Editing a nanobody against antibiotic biosynthesis monooxygenase

The target, antibiotic biosynthesis monooxygenase: MQHVLIIHEVADYEAWKKVFDAASGIRREAGERSYQVLRYASDPNRIVHFSVWTSHAAAREFFESPRLVAIRQEAGVKAPDFIYLDELEHGTL

The starting nanobody, numbered sequentially along its chain: QVQLVESGGGLVQAEGSLRLSCLVSGDISTIFIMGWYRQAPGKQREFVARITWGDSTKYADSVRGRFTISKDNSKKTLYLQMGSLQPEDTAVYYCRLLGLNDYWGQGTQVTVSS

The predicted pose of the binder on its target:
Amino acid sequence: MQHVLIIHEVADYEAWKKVFDAASGIRREAGERSYQVLRYASDPNRIVHFSVWTSHAAAREFFESPRLVAIRQEAGVKAPDFIYLDELEHGTL
Amino acid sequence: QVQLVESGGGLVQAEGSLRLSCLVSGDISTIFIMGWYRQAPGKQREFVARITWGDSTKYADSVRGRFTISKDNSKKTLYLQMGSLQPEDTAVYYCRLLGLNDYWGQGTQVTVSS
């Protein structure tokens, strides 16, 4: 499974979360399988979206599309970083 | 307010062709995926085809090779070209737009006679 890590600042978490939740259908259709929403312990406005995708190509097409760029700006997302990752290992201790 | 109007349905003989259209009005700035679904009498609505705003397509196995989805962004119109029609393709066909909202048309009847 291929992972995507997105780190960004949000102006208003609740407003961002409404848009994030509304986009669940299009994320699933584009290839997102599962996700976690996390925040920095020391900075409640710095949000992490860590997700599993069918492929990095599908994720790049979705997240970097001009239409999604505009939606993120309207949701108050600032300075997003998109990090595309391959899982080497996971486990439970 | 988004509105979807399907047209192009009707009665056609087996092996015939039809082209469905879905005219879109309203603000579609948050729409990513456009598609066609169908519902035969007594059955659940099923996926037929979809196209992303970036022109990536996907088809149900039952229609692959016979149907073609396309769009014209300047006319705000979604199309479904249906070829080699069979009686099993008889259904009400629905246009769908999916993004931050989920919009459905009223449907257009396609009837394929043997």

Nothing was measured at the bench; every structure and effect on binding here was computed.

The predicted effect of F32V+S56G+G99K+L100I on affinity was severely detrimental, and the starting design remained the incumbent. The binder's F32, in CDR1, had packed against target I26, F62 and R67, and its L100, in CDR3, against target V19, A22, A23 and I71. Binder S56 and G99 had only grazed the surface. The mutant could not be placed reliably. Shrinking one hydrophobic anchor and reshaping another may have spoiled the fit, but no edit could be blamed individually.

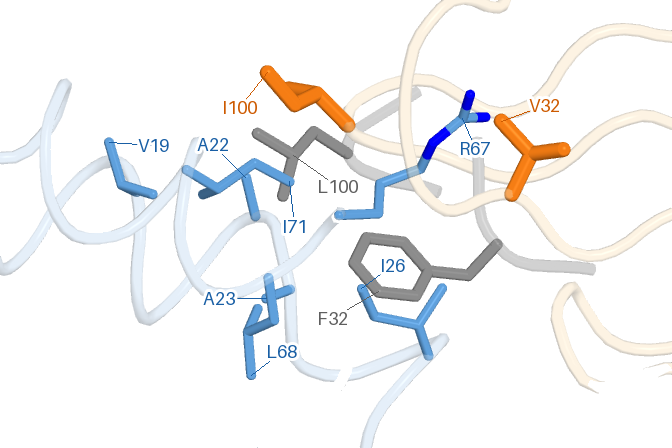
L100I and F32V laid onto the earlier pose near target V19, I26, R67 and I71, with old side chains gray, new ones orange and target residues blue. Here and below, any dashes link polar atoms that lie close in one sampled model; only those that persist from model to model count as bonds in the text.

The F32Y+S56P+G99E mutant was predicted to associate far less readily than the incumbent, and it too lacked a dependable pose. Tyrosine added a hydroxyl to a ring in largely nonpolar surroundings, proline constrained CDR2, and glutamate put a charge where the binder's G99 had brushed target A22 and I26. Any of these could have been costly.

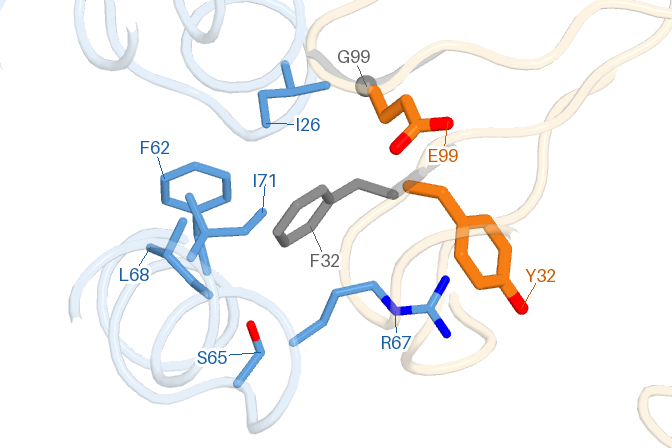
F32Y and G99E laid onto the earlier pose, with target I26, F62, R67 and I71.

For F32W, the takeaway was that predicted binding improved. The binder's new tryptophan kept the contacts with target I26, F62 and R67 and also reached A30, while binder L100 gained packing against target E74. The larger ring system probably covered this hydrophobic patch on the target's helices more fully. F32W became the incumbent.

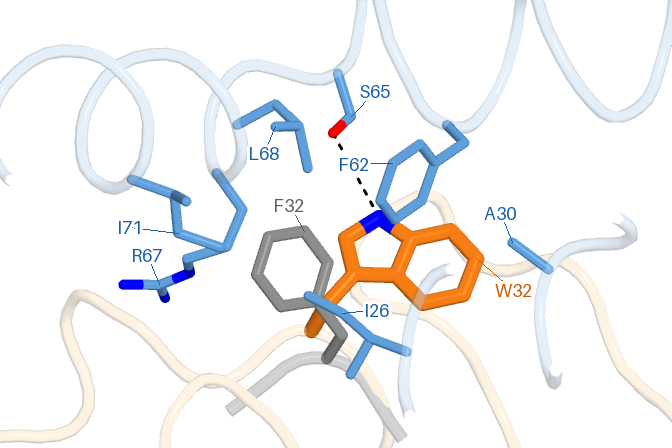
F32W with target I26, A30, F62 and R67.

Introduced into the binder, I31L+D55G+S56R compromised the predicted affinity and was dropped. In CDR2, R56 formed a salt bridge with target E61, where serine had made no steady contact, and position 55 stayed clear of the target. In CDR1, L31 kept the backbone hydrogen bond to target R67. However, binder I33 lost its packing on target I26, and binder L100 lost target E74. An attractive new charge pair did not guarantee a better mutant.

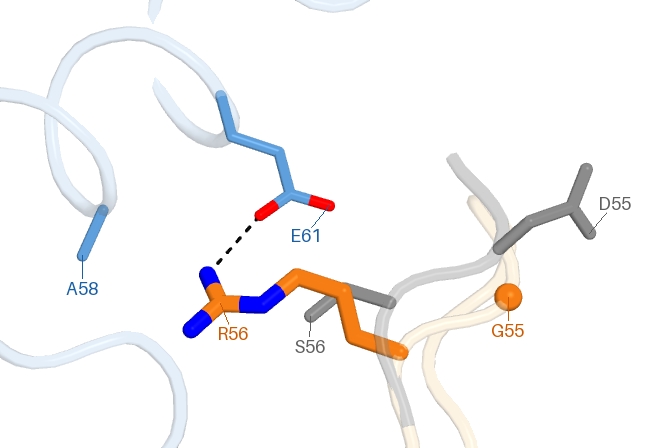
S56R and D55G with target A58 and E61.

I31L alone, compared with the incumbent, was predicted to reduce affinity sharply. The binder's I31 had hydrogen-bonded to target R67 through its backbone, and with leucine no reliable pose emerged. Isoleucine's branching close to the backbone may help shape CDR1. The result also suggested that I31L had been the liability in the previous mutant, partly offset by its companions.

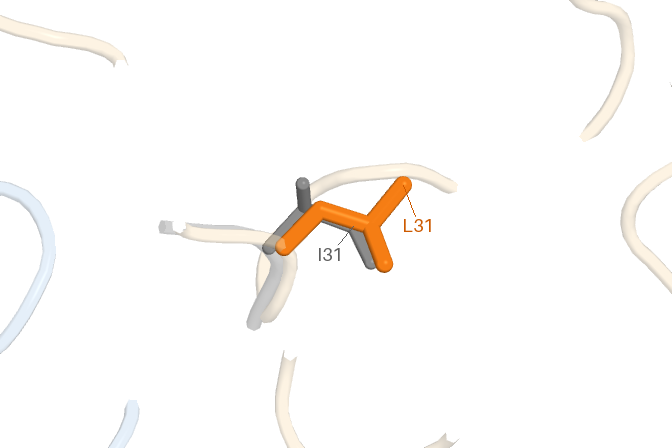
I31L, with no target residue close enough to be drawn.

The expected effect of S29D+I31E+G54H was strongly detrimental, and the complex became uncertain. Binder positions 29 and 31 had both engaged target R67 through the backbone, while G54 had no steady contact. Acids might seem natural partners for an arginine, but they could have disturbed the loop that presented those backbone groups.

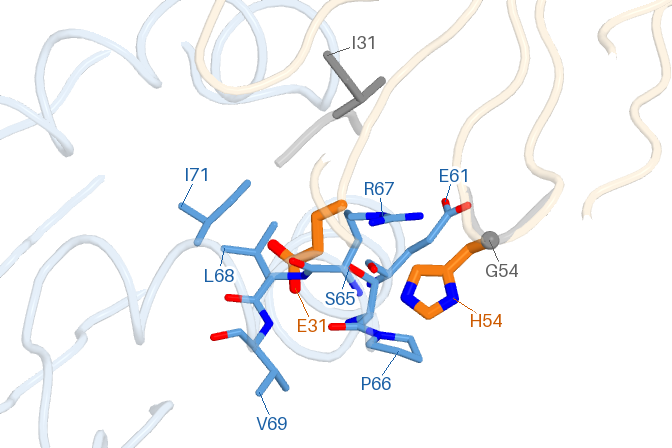
I31E and G54H laid onto the earlier pose, with target E61, S65, R67 and I71.

The I28V+I33L+G54T+G99P mutant was modelled as associating much less readily than the incumbent. The binder's I28 had made a backbone hydrogen bond to target R67, and its I33 had rested on target I26 and E29. Replacing both, along with two flexible glycines, left no trustworthy pose. Altered loop geometry was a plausible cause, though the edits could not be separated.

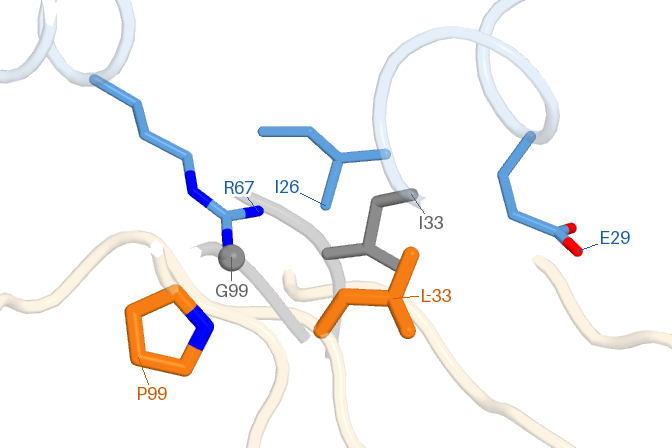
I33L and G99P with target I26, E29 and R67.

With S29R, predicted binding held steady, and the incumbent stayed. The binder's R29 made the same backbone hydrogen bond to target R67 as serine had, and added nothing. Its long, flexible side chain could presumably keep its charge away from the target's arginine.

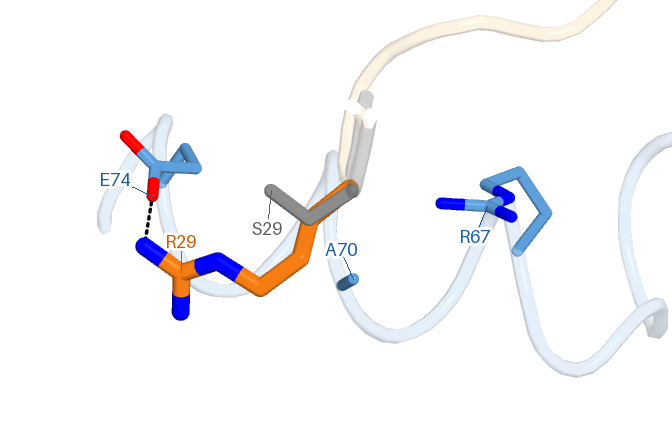
S29R with target R67, A70 and E74.

Introducing I28Y+G54S+S56R improved the predicted affinity. Two binder CDR2 positions that had lacked steady contacts now packed against target E61, with S54 donating a hydrogen bond and R56 forming a salt bridge. Binder Y28 gave up the backbone bond to target R67 and only grazed it. Elsewhere, binder W32 gained target I71, W53 gained target A30, and R50 regained the salt bridge to target E29 seen in the starting design. Binder T30, I33 and L100 lost packing on target I71, I26 and V19, respectively. A hydroxyl and a positive charge suit a carboxylate, so the grip on E61 was a likely contributor, although no edit was isolated. This mutant became the incumbent.

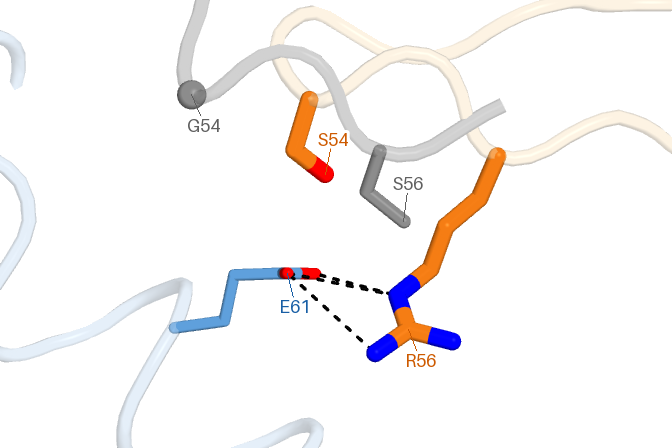
S56R and G54S with target E61.

Relative to that incumbent, Y28W+I31D+R56K was predicted to reduce affinity greatly. The binder's K56 preserved the salt bridge to target E61, and D31 packed on target R67 and hydrogen-bonded to its backbone. But W28 made no steady contact, binder S29 lost its bond to R67, and binder W32 and W53 lost target L68 and A30, respectively. A rearranged CDR1 seemed a likelier cause than the lysine.

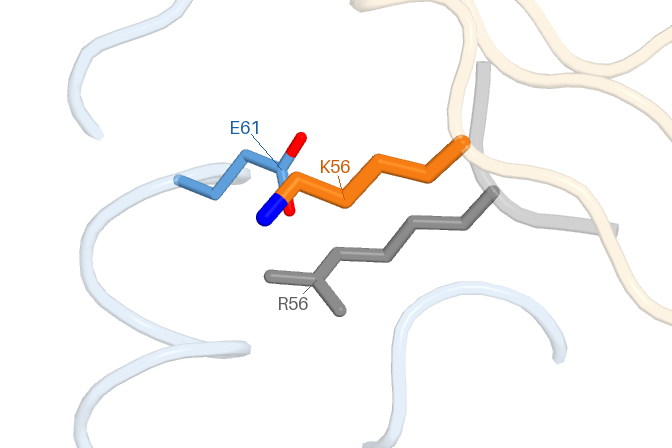
R56K with target E61.

The computed effect of S29W on affinity was heavily detrimental. The binder's W29 kept the backbone bond to target R67 and added packing against it, yet binder W53 lost target A30 and F62. Unlike the flexible arginine tolerated here earlier, a rigid, bulky ring may have shifted the binder's seating at the expense of more useful contacts.

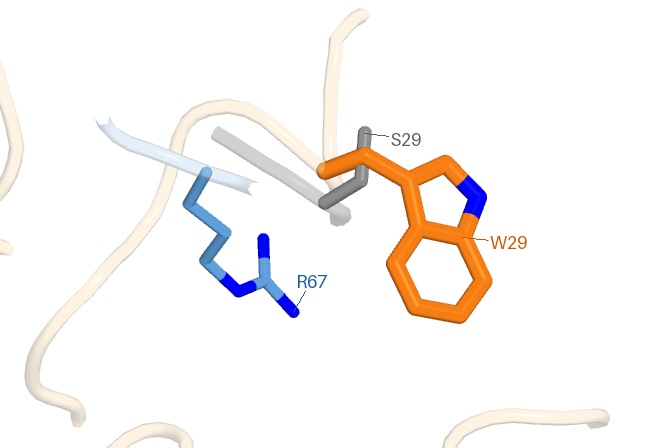
S29W with target R67.

The S54D mutant was predicted to associate far less readily than the incumbent. Where the binder's serine had hydrogen-bonded to target E61, aspartate set one negative charge beside another. Binder W53 also lost target A30 and E61, and binder W32 lost target S65. Repulsion probably displaced CDR2, with consequences beyond the edited residue.

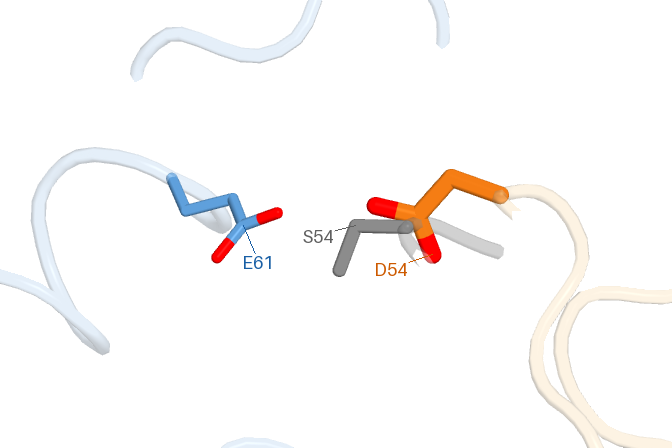
S54D with target E61.

For S29A+I31P+G99M, predicted binding deteriorated badly, leaving no credible pose. Binder S29 and I31 had both bonded to target R67 through the backbone, which proline restricts and deprives of its amide hydrogen. Methionine also added bulk where binder G99 had lain close to target A22 and I26. Either change could have upset the fit.

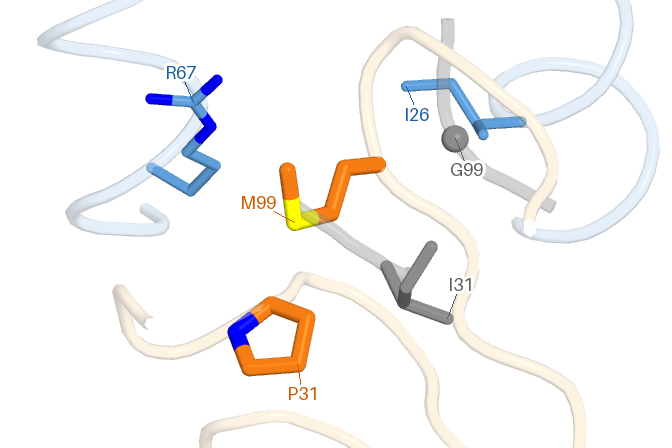
G99M and I31P with target I26 and R67.

Once in the binder, S29Y+W32H+R56H severely compromised the expected affinity, and the mutant found no settled position. Binder W32 had spanned target I26, F62, S65, R67, L68 and I71, a surface that the smaller, more polar histidine would struggle to cover. A mostly uncharged histidine at binder position 56 would be a poor salt-bridge partner for target E61, and tyrosine put another ring at binder position 29. Their separate costs were unknown.

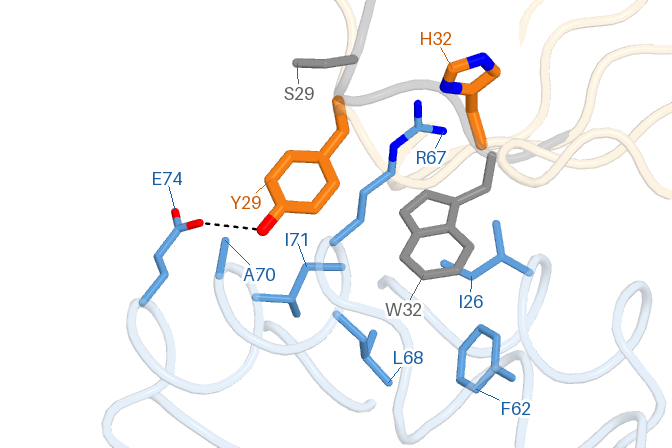
W32H and S29Y with target I26, F62, R67 and I71.

Compared with the incumbent, S29T+T30S+T57I+N101K was predicted to enhance affinity, and it took over. The binder's T29 kept the backbone bond to target R67, while S30 lost threonine's light touch on that residue. Binder positions 57 and 101 had no steady contact before or after. Binder S54 and R56 stopped packing on target E61 but kept their polar bonds to it. These contacts did not explain the gain.

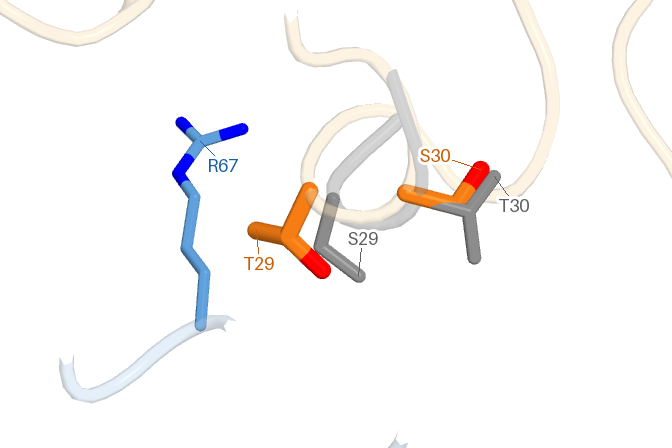
S29T and T30S with target R67.

The predicted effect of R50N was detrimental. The binder's R50, in CDR2, had held target E29 by both a salt bridge and a hydrogen bond to its backbone, whereas the shorter, neutral asparagine scarcely reached it. Binder R96 took up a salt bridge to E29, binder K58 bonded to that residue's backbone, and binder R56 packed on target E61 again. These substitutes apparently fell short of one well-placed arginine.

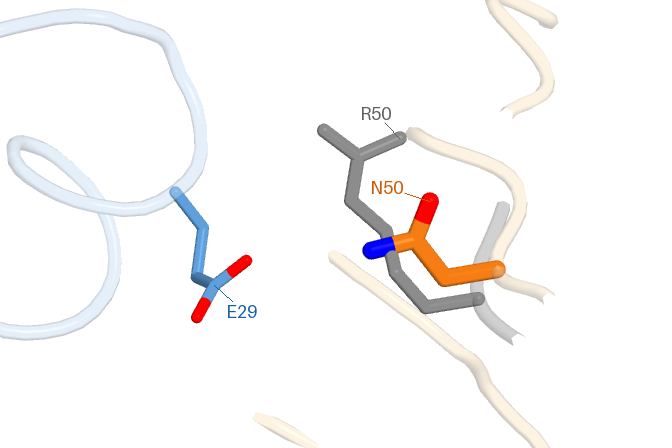
R50N with target E29.

The I31M+W32F+S54I+L100Y mutant was expected to associate much less readily than the incumbent, and its pose was unresolved. It altered the binder's sensitive I31, undid the tryptophan gain and removed the hydroxyl that bonded to target E61. It also put a large ring where binder L100 had fitted against target A22, A23 and I71. Several losses may have combined.

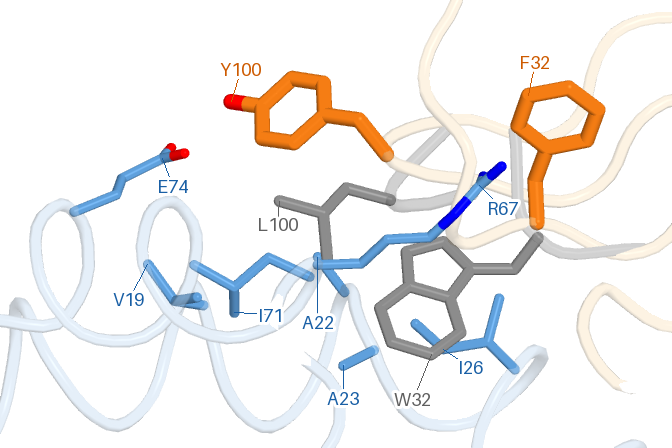
L100Y and W32F laid onto the earlier pose, with target A22, A23, I26, R67 and I71.

The takeaway for W32R was that predicted binding deteriorated drastically, with no convincing pose. The edit swapped the binder's broad aromatic anchor for a positive charge among target I26, F62, L68 and I71, next to the target's own R67. Lost packing, charge burial and repulsion probably all worked against it.

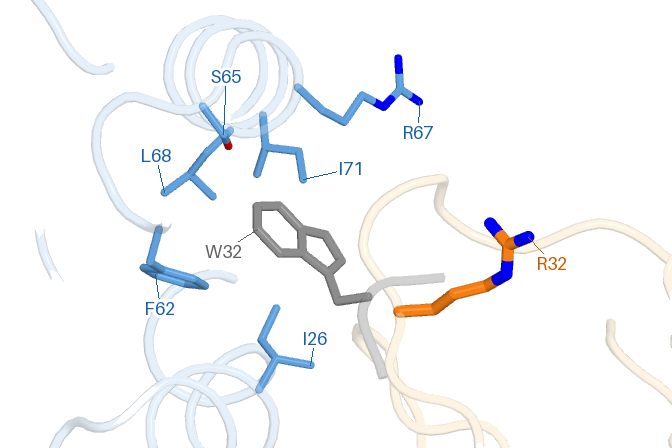
W32R with target I26, F62, R67, L68 and I71.

Introducing Y28V+I31M+R50D+R96E greatly compromised the predicted affinity, and no firm placement was found. Binder R50, the partner of target E29, became an acid, as did binder R96, which had no steady contact but had stood in for R50 earlier. Repulsion from E29 was a reasonable explanation, although the two CDR1 edits beside target R67 may also have hurt.

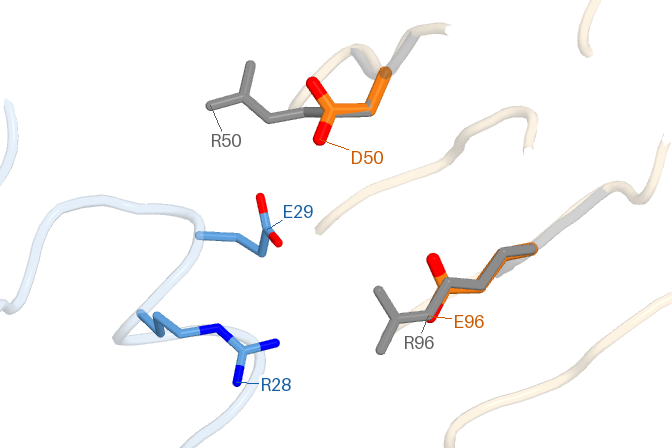
R50D and R96E laid onto the earlier pose, with target R28 and E29.

The best design overall carried F32W, I28Y+G54S+S56R and S29T+T30S+T57I+N101K. It had a confidently modelled interface and was predicted to bind far better than the starting nanobody.

Its sequence: QVQLVESGGGLVQAEGSLRLSCLVSGDYTSIWIMGWYRQAPGKQREFVARITWSDRIKYADSVRGRFTISKDNSKKTLYLQMGSLQPEDTAVYYCRLLGLKDYWGQGTQVTVSS

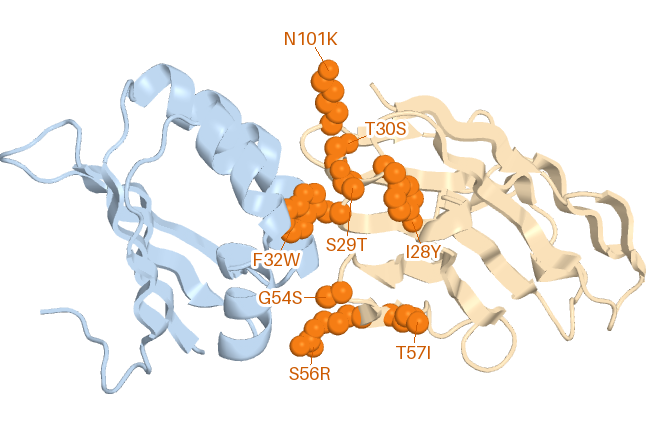
The final complex, with the target pale blue, the binder pale orange and side chains that differ from the start as orange spheres.

The predictions favor a large aromatic anchor at binder position 32, with tryptophan covering the target patch around I26, F62, R67, L68 and I71. The best design surrounded it with further hydrophobic packing: binder W53 on target A30, E61, F62 and R67, binder L98 on target G25 and I26, and binder L100 on target A22, A23 and I71. The target's acids called for positive charges and hydrogen-bond donors, with binder R50 holding E29 and binder S54 and R56 holding E61. Target R67 was gripped by the CDR1 backbone, where the predictions favor keeping isoleucine at binder position 31 and a small residue such as threonine at 29, although arginine was tolerated there.

They disfavor a charge at binder position 32, an acid facing target E61, the loss of binder R50, a bulky ring at binder position 29, and even the conservative I31L. Every mutant that replaced binder G99 also fared badly, but always with other edits present, so keeping that glycine is only a precaution.